Q: The target is a TCTP domain-containing protein from Sporadotrichida: MRVYKDIISGDEMVSDSYPNVLLFEDACLEVKSRLISKNANDDYGIGSNDEEGDGTVDDNSVNVIDIVDSFNLQEITLSKAEWTAYIKTYLPKIKKHLESTGRADRIPVFQKGATALFKHLLEKFDEVQIFAGKGFDVEAGYAYCYYKEQTDAGPTFFYFHDGLREEKF

The starting binder is a nanobody, numbered sequentially along its chain: QVQLQESGGGLVQPGGSLRLSCAASGDIFSLKRMGWYRQSPGKQRELVATISNTGIKMHVYSVKGRFTISRENAKNAWYLQMNSLKPEDTGVYYCHARGYDDSDSWGQGTQVTVSS

Predicted complex (target, then binder):
């Protein structure tokens, strides 16, 4: 199994154990997720009700996105303007990483593909959920997701692929 | 080597507002980002909001439209404006700072209680 770590934070963002494909000149890692059922909390507070759990919202079960749960991703909110400002600082860091790792010849291809992913996410921005890695580094890469189809088992995730590094377990 | 002190917590009714303040002293030029965490009874400490030294803000989704982090460079302080407070916002709020060396500094915490 290979784990994808963020090049800036080192946070684990996803793994190759999920169905995935590369898009936009390999600048986008697209990953399929599924909703799973999980206990929300320990069983303190509201005791078990043999009859009816009426009036309590805490039934010890919630649906979560498998990738978000597995990698402790944290849902965040940014305005379109805040996200655009973030991207203007983030993509140059990926370029610098390509230079420092001897892949400067990929930079034109990366810039084309990353621009395509940026435009795609911007078009879908009102539908996109954004997640930070567990370390909450605002300068690092995020995970982005939305439902391509209402019948999907979970939302489709998108990552700037050049902002990730693989590490074998 | 950075000391953080919170203020502004208290008791408030649902729908009310509070403004938390964090003052930093010591080696403040070593900080790359600042923020607020909270801990509800029986739960783990969780992020609420963070702001970088360049002004990039991030809020957790659960506080969307209600909480706003800000900072005042002249006072080496950052703030959490909390509006439309709900009972689930009850907890101890900690200010936080992370240095360029990846060290973390924490305040002592201030209690926020939202009760009807």
């Amino acid at each position: 199994m290979r784990v994808y770590k963020d090049i800036i934070s080192g946070d684990e963002m996803v793994s190759d154990s999920y169905p995935n494909v590369l898009l936009f000149e390999d600048a986008c890692l697209e990953v399929k997720s599924r909703l799973i059922s999980k206990n929300a909390n320990d069983d303190y507070g509201i005791g078990s009700n043999d009859e009816e759990g009426d009036g309590t919202v805490d039934d010890n079960s919630v649906n979560v996105i498998d990738i978000v749960d597995s990698f402790n991703l944290q849902e965040i909110t940014l305005s379109k303007a805040e996200w655009t400002a973030y991207i203007k600082t983030y993509l140059p860091k990926i370029k610098k990483h390509l230079e420092s790792t001897g892949r400067a010849d990929r930079i034109p291809v990366f810039q084309k593909g990353a621009t395509a992913l940026f435009k795609h996410l911007l078009e879908k921005f009102d539908e996109v959920q954004i997640f930070a890695g567990k370390g909450f580094d605002v300068e690092a890469g995020y995970a982005y997701c939305y439902y391509k189809e209402q019948t999907d088992a979970g939302p489709t995730f998108f990552y700037f692929h050049d902002g990730l590094r693989e590490e074998k377990f | 080597q950075v000391q953080l002190q919170e203020s502004g917590g208290g008791l408030v009714q649902p729908g009310g507002s509070l403004r938390l303040s964090c003052a930093a002293s010591g080696d403040i030029f070593s900080l790359k980002r600042m923020g607020w965490y909270r801990q509800s009874p029986g739960k783990q400490r969780e992020l609420v909001a963070t702001i970088s030294n360049t002004g990039i803000k991030m809020h957790v989704y659960s506080v969307k439209g209600r909480f706003t982090i800000s900072r005042e460079n002249a006072k080496n302080a950052w703030y959490l404006q909390m509006n439309s407070l709900k009972p689930e916002d009850t907890g101890v709020y900690y200010c936080h700072a992370r240095g360029y060396d990846d060290s973390d500094s924490w305040g002592q915490g201030t209690q926020v209680t939202v009760s009807s």

A: All the structures and binding outcomes discussed here are computed predictions, and none is an experimental measurement.

Q: What does I56L, in the binder's CDR2, do?

A: This mutant is predicted to bind far better, and it becomes the parent, the design that further mutations build on. Ile56 only grazes the target's Val138, whereas Leu56 rests against that loop residue and against Tyr86 and Thr89 on a target helix. Leucine branches farther from the backbone, which probably suits this largely nonpolar patch.

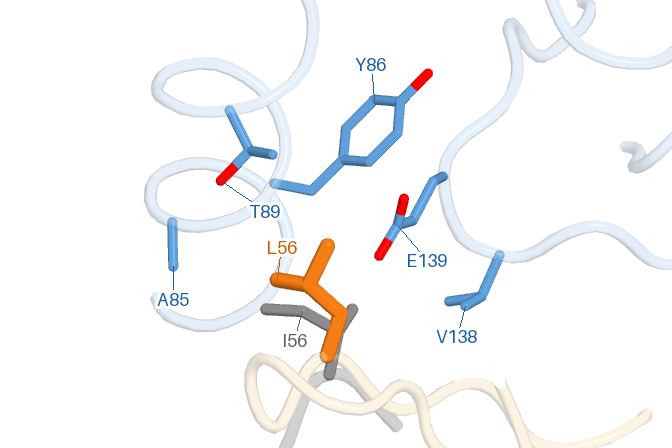
I56L is shown with the old side chain in gray, the new in orange, and target residues Ala85, Tyr86, Thr89, Val138 and Glu139 in blue. Here and below, any dashes link polar atoms that lie close in one sampled model; the text goes by what most predictions agree on, which may be fewer bonds.

Q: What about S52L, in the same loop?

A: It is predicted to bind far worse, so the parent stays. The binder's Ser52 lies against the target's Glu139, and with leucine the complex cannot be modelled reliably. A bulky side chain may not fit there.

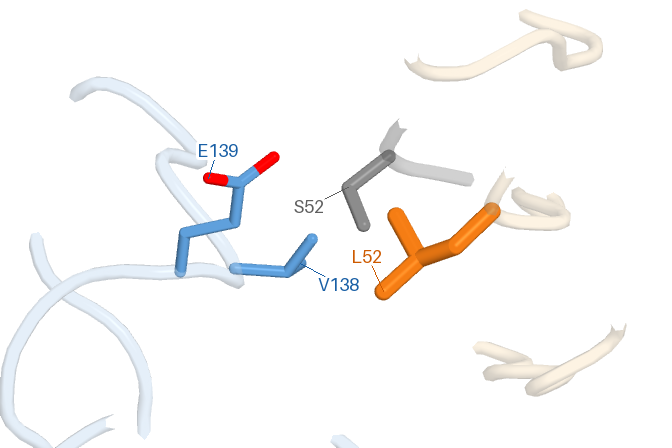
S52L is shown with target residues Val138 and Glu139.

Q: How does T54S, also in CDR2, fare?

A: It is predicted to be harmless but no real help, and it is not kept. Thr54 just brushes the target's Glu139, while Ser54 forms a hydrogen bond to it. That new bond brings no evident gain.

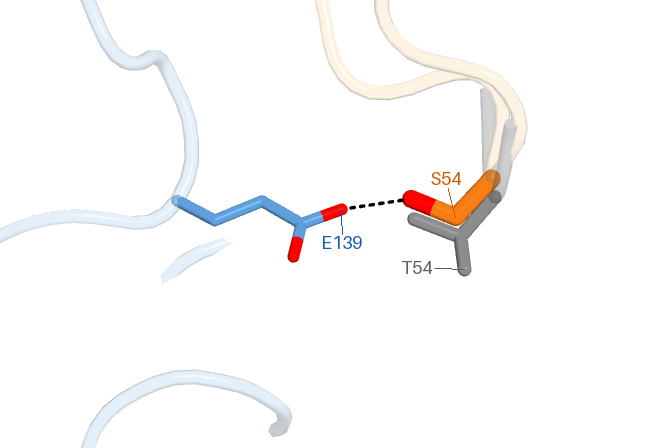
T54S is shown with target residue Glu139.

Q: And S52K?

A: The mutant is expected to be a much weaker binder and is dropped. Lysine might seem a natural partner for the target's Glu139, which Ser52 touches, but no dependable binding arrangement emerges. As with leucine, size may be the problem.

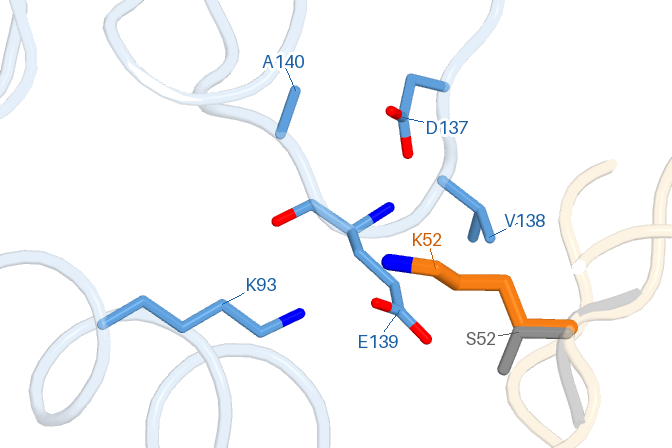
S52K is laid onto the parent's pose, with target residues Lys93, Asp137, Val138, Glu139 and Ala140.

Q: What happens with S52A+G55D, both in CDR2?

A: The pair is predicted to be helpful and gives the new parent. Ala52 lightly touches the target's Val138 and Glu139, where serine sat against Glu139. Asp55, like the glycine before it, makes no lasting target contact. The binder's Thr54 also gains a hydrogen bond to Glu139, so the loop may settle differently, but neither mutation can be credited alone.

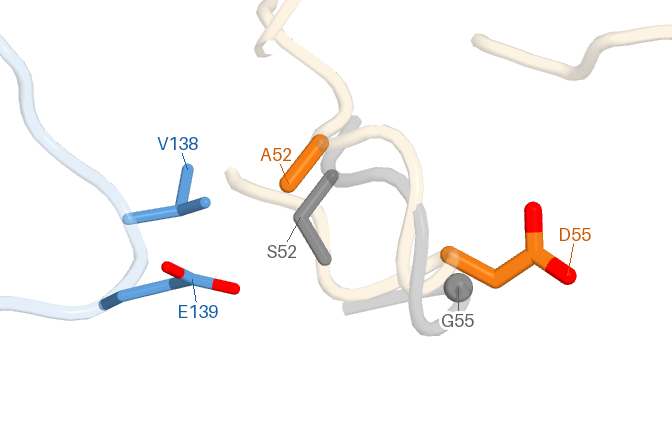
S52A+G55D is shown with target residues Val138 and Glu139.

Q: What does L56F do to this parent?

A: It is predicted to bind worse, so leucine stays. Phe56 still meets the target's Tyr86 and Thr89, and it trades Val138 for Ala85. The rigid ring may fit this surface less well than a branched aliphatic side chain.

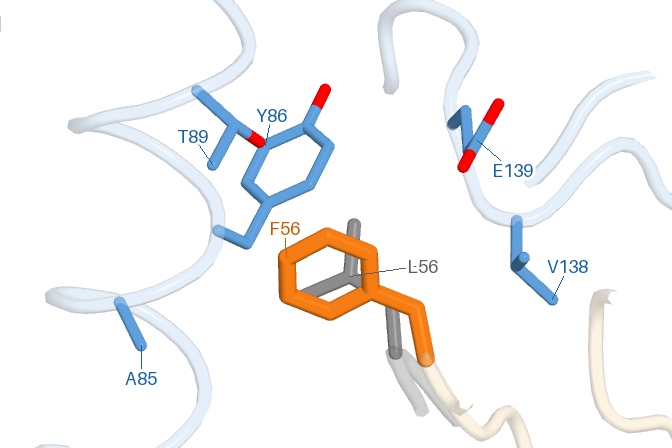
L56F is shown with target residues Ala85, Tyr86, Thr89, Val138 and Glu139.

Q: How about R33K, in CDR1?

A: That mutation is predicted to be very harmful and is rejected. In the parent, Arg33 hydrogen-bonds to the backbone of the target's Gly135, while Lys33 bonds to the backbone of Phe136 instead. Positive charge alone is apparently not enough, and losing the Gly135 bond may matter.

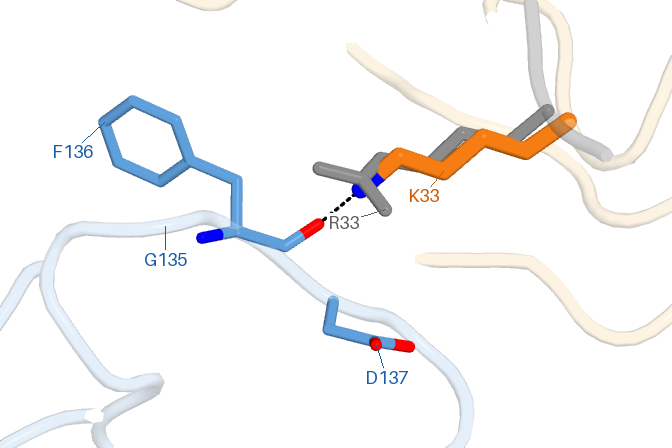
R33K is shown with target residues Gly135, Phe136 and Asp137.

Q: What comes of M58Y, in CDR2?

A: A far weaker binder is expected, and methionine is retained. Met58 nestles among the target's Ile76, Ala132, Phe136 and Val138, whereas the tyrosine mutant has no convincing placement. This hydrophobic pocket probably accepts a flexible chain more readily than a stiff ring with a polar tip.

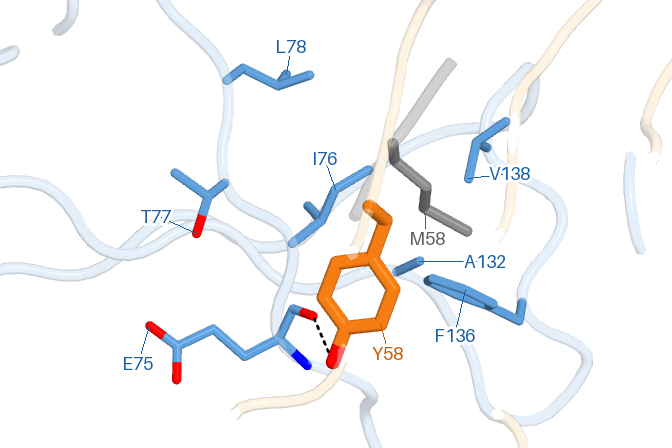
M58Y is shown with target residues Glu75, Ile76, Thr77, Leu78, Ala132, Phe136 and Val138.

Q: And L56K?

A: It is predicted to bind far worse and is set aside. The parent's Leu56 touches the target's Tyr86, Thr89 and Val138, but with lysine the binder's position becomes uncertain. Burying a charge on that patch is probably costly.

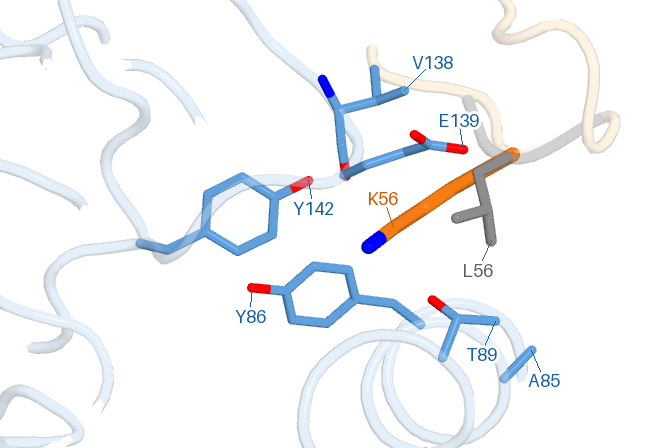
L56K is laid onto the parent's pose, with target residues Ala85, Tyr86, Thr89, Val138, Glu139 and Tyr142.

Q: What about R33N+H59L, spanning CDR1 and CDR2?

A: Together they are predicted to be very harmful, so the parent is unchanged. In the parent, Arg33 bonds to the target's Gly135 backbone, and His59 pairs backbone to backbone with the target's Thr77. The mutant gives no trustworthy complex. Asparagine may be too short to reach the target loop, but either mutation could be responsible.

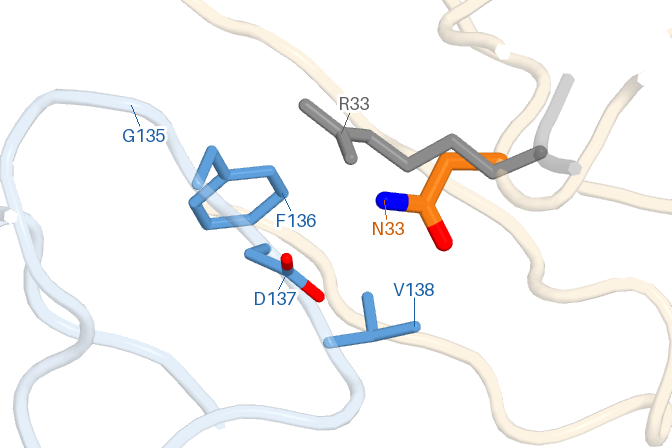
R33N is shown with target residues Gly135, Phe136, Asp137 and Val138.

Q: How does L56A turn out?

A: This mutant is expected to be a much weaker binder and is not kept. Ala56 retains contact with the target's Val138 but loses Tyr86 and Thr89. That suggests that reaching the helix is much of what leucine contributes.

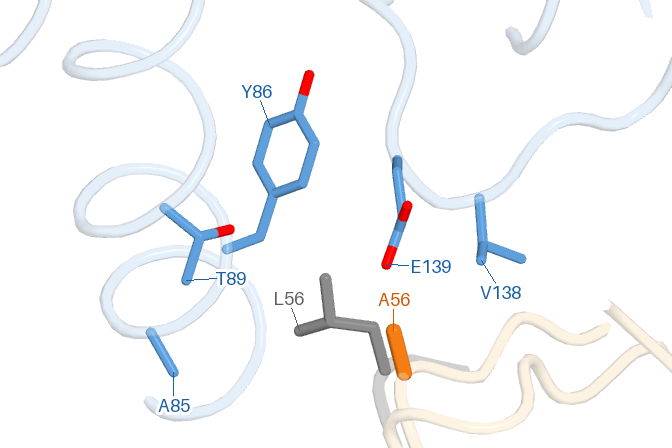
L56A is shown with target residues Ala85, Tyr86, Thr89, Val138 and Glu139.

Q: What does the combination R33N+L56K do?

A: It is predicted to bind far worse and is discarded. It replaces both the arginine that bonds to the target's Gly135 and the leucine that covers Tyr86, Thr89 and Val138, and no reliable complex results. L56K alone already has a large effect, so this says little about asparagine.

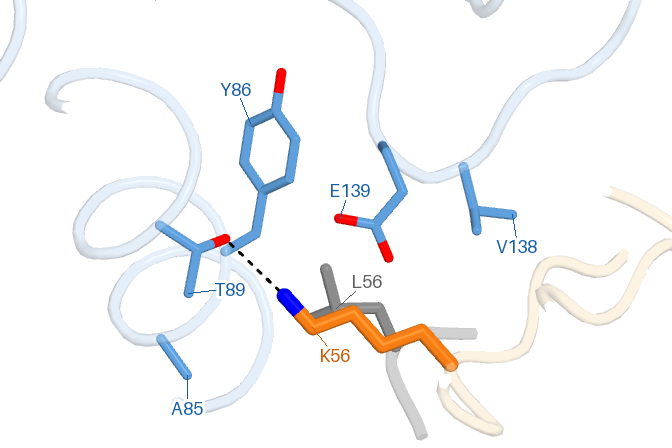
L56K is shown with target residues Ala85, Tyr86, Thr89, Val138 and Glu139.

Q: What is the effect of M58W?

A: It is predicted to be harmful, and Met58 stays. Trp58 keeps the target's Val138, meets Leu78 and hydrogen-bonds to Tyr142, but leaves Ile76, Ala132 and Phe136. The binder shifts, so that its Lys32 forms a salt bridge with the target's Glu139 and its Arg33 leans on Val138. Meanwhile, binder residues Arg33, Thr54 and Leu56 lose their respective contacts with Gly135, Glu139 and Thr89. The large ring seems to disturb more than it adds.

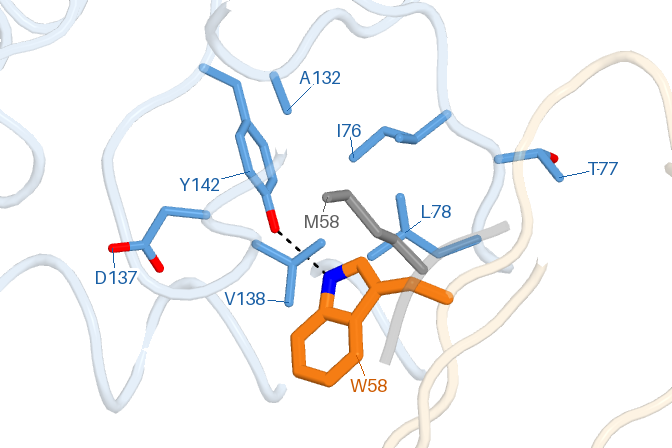
M58W is shown with target residues Ile76, Thr77, Leu78, Ala132, Asp137, Val138 and Tyr142.

Q: And R33Q?

A: This mutant is predicted to bind better and becomes the parent. In place of arginine's bond to the target's Gly135, Gln33 hydrogen-bonds to the backbone of Phe136 and Val138 and rests against Val138. The binder's Arg98, in CDR3, takes over the Gly135 bond, while its Leu56 loses touch with Val138. Glutamine's amide can both donate and accept hydrogen bonds, which plausibly suits exposed loop backbone.

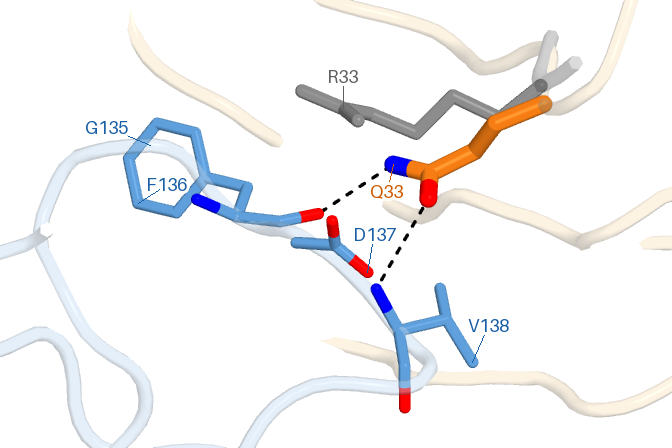
R33Q is shown with target residues Gly135, Phe136, Asp137 and Val138.

Q: What happens with T54P+M58W, both in CDR2?

A: The mutant is expected to be a weaker binder, so the parent stands. Pro54 loses threonine's hydrogen bond to the target's Glu139. Trp58 keeps the target's Phe136 and Val138, adds Leu78 and bonds to Tyr142, but gives up Ile76 and Ala132. Elsewhere, the binder's Lys32 gains contact with Val138 and Glu139, and its Thr50 with Phe136. Its Tyr37, Leu56 and Val60 part from Phe136, Thr89 and Gln74, respectively. Tryptophan's earlier result makes it a suspect, though proline's share is unknown.

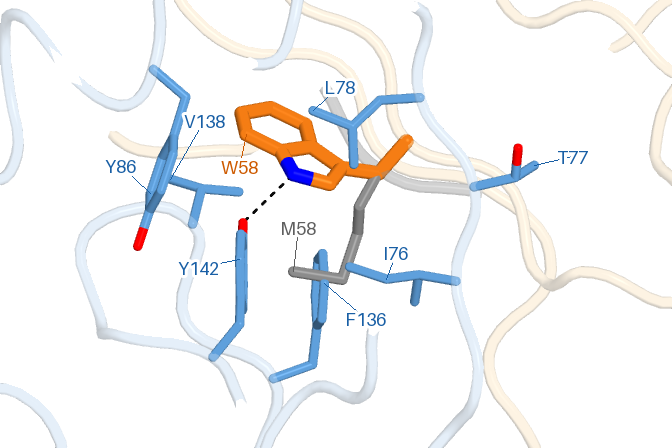
M58W is shown with target residues Ile76, Thr77, Leu78, Tyr86, Phe136, Val138 and Tyr142.

Q: Which design comes out best overall?

A: The one carrying R33Q+S52A+G55D+I56L, which is predicted to bind far better than the starting nanobody: QVQLQESGGGLVQPGGSLRLSCAASGDIFSLKQMGWYRQSPGKQRELVATIANTDLKMHVYSVKGRFTISRENAKNAWYLQMNSLKPEDTGVYYCHARGYDDSDSWGQGTQVTVSS

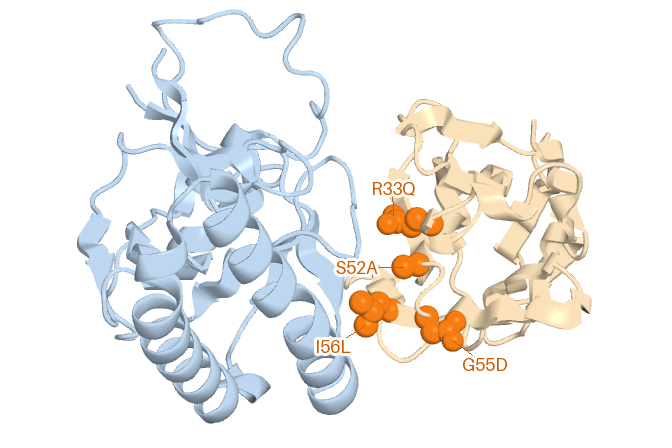
The whole final complex is shown with the target in pale blue, the binder in pale orange, and the side chains that differ from the start as orange spheres.

Q: What does this target want from a binder?

A: The predictions favor medium-sized, nonaromatic hydrophobic side chains at binder positions 56 and 58. Leucine at 56 lies on the target helix at Ala85, Tyr86 and Thr89, and methionine at 58 fills the pocket of Ile76, Ala132, Phe136, Val138 and Tyr142. Along the target loop, they favor glutamine at binder position 33 bonding to backbone, with Arg98 holding the target's Gly135. Near the target's Glu139, they favor a small residue at 52 and accept either threonine or serine at 54.

Around this core, the binder's His59 and Tyr61 pair through their backbones with the target strand at Thr77 and Glu75, and its Tyr37 and Leu47 cover the target's Phe136, though no mutant isolates these contacts. The predictions argue against bulk at 52, aromatic rings at 56 or 58, isoleucine, alanine or lysine at 56, and lysine at 33.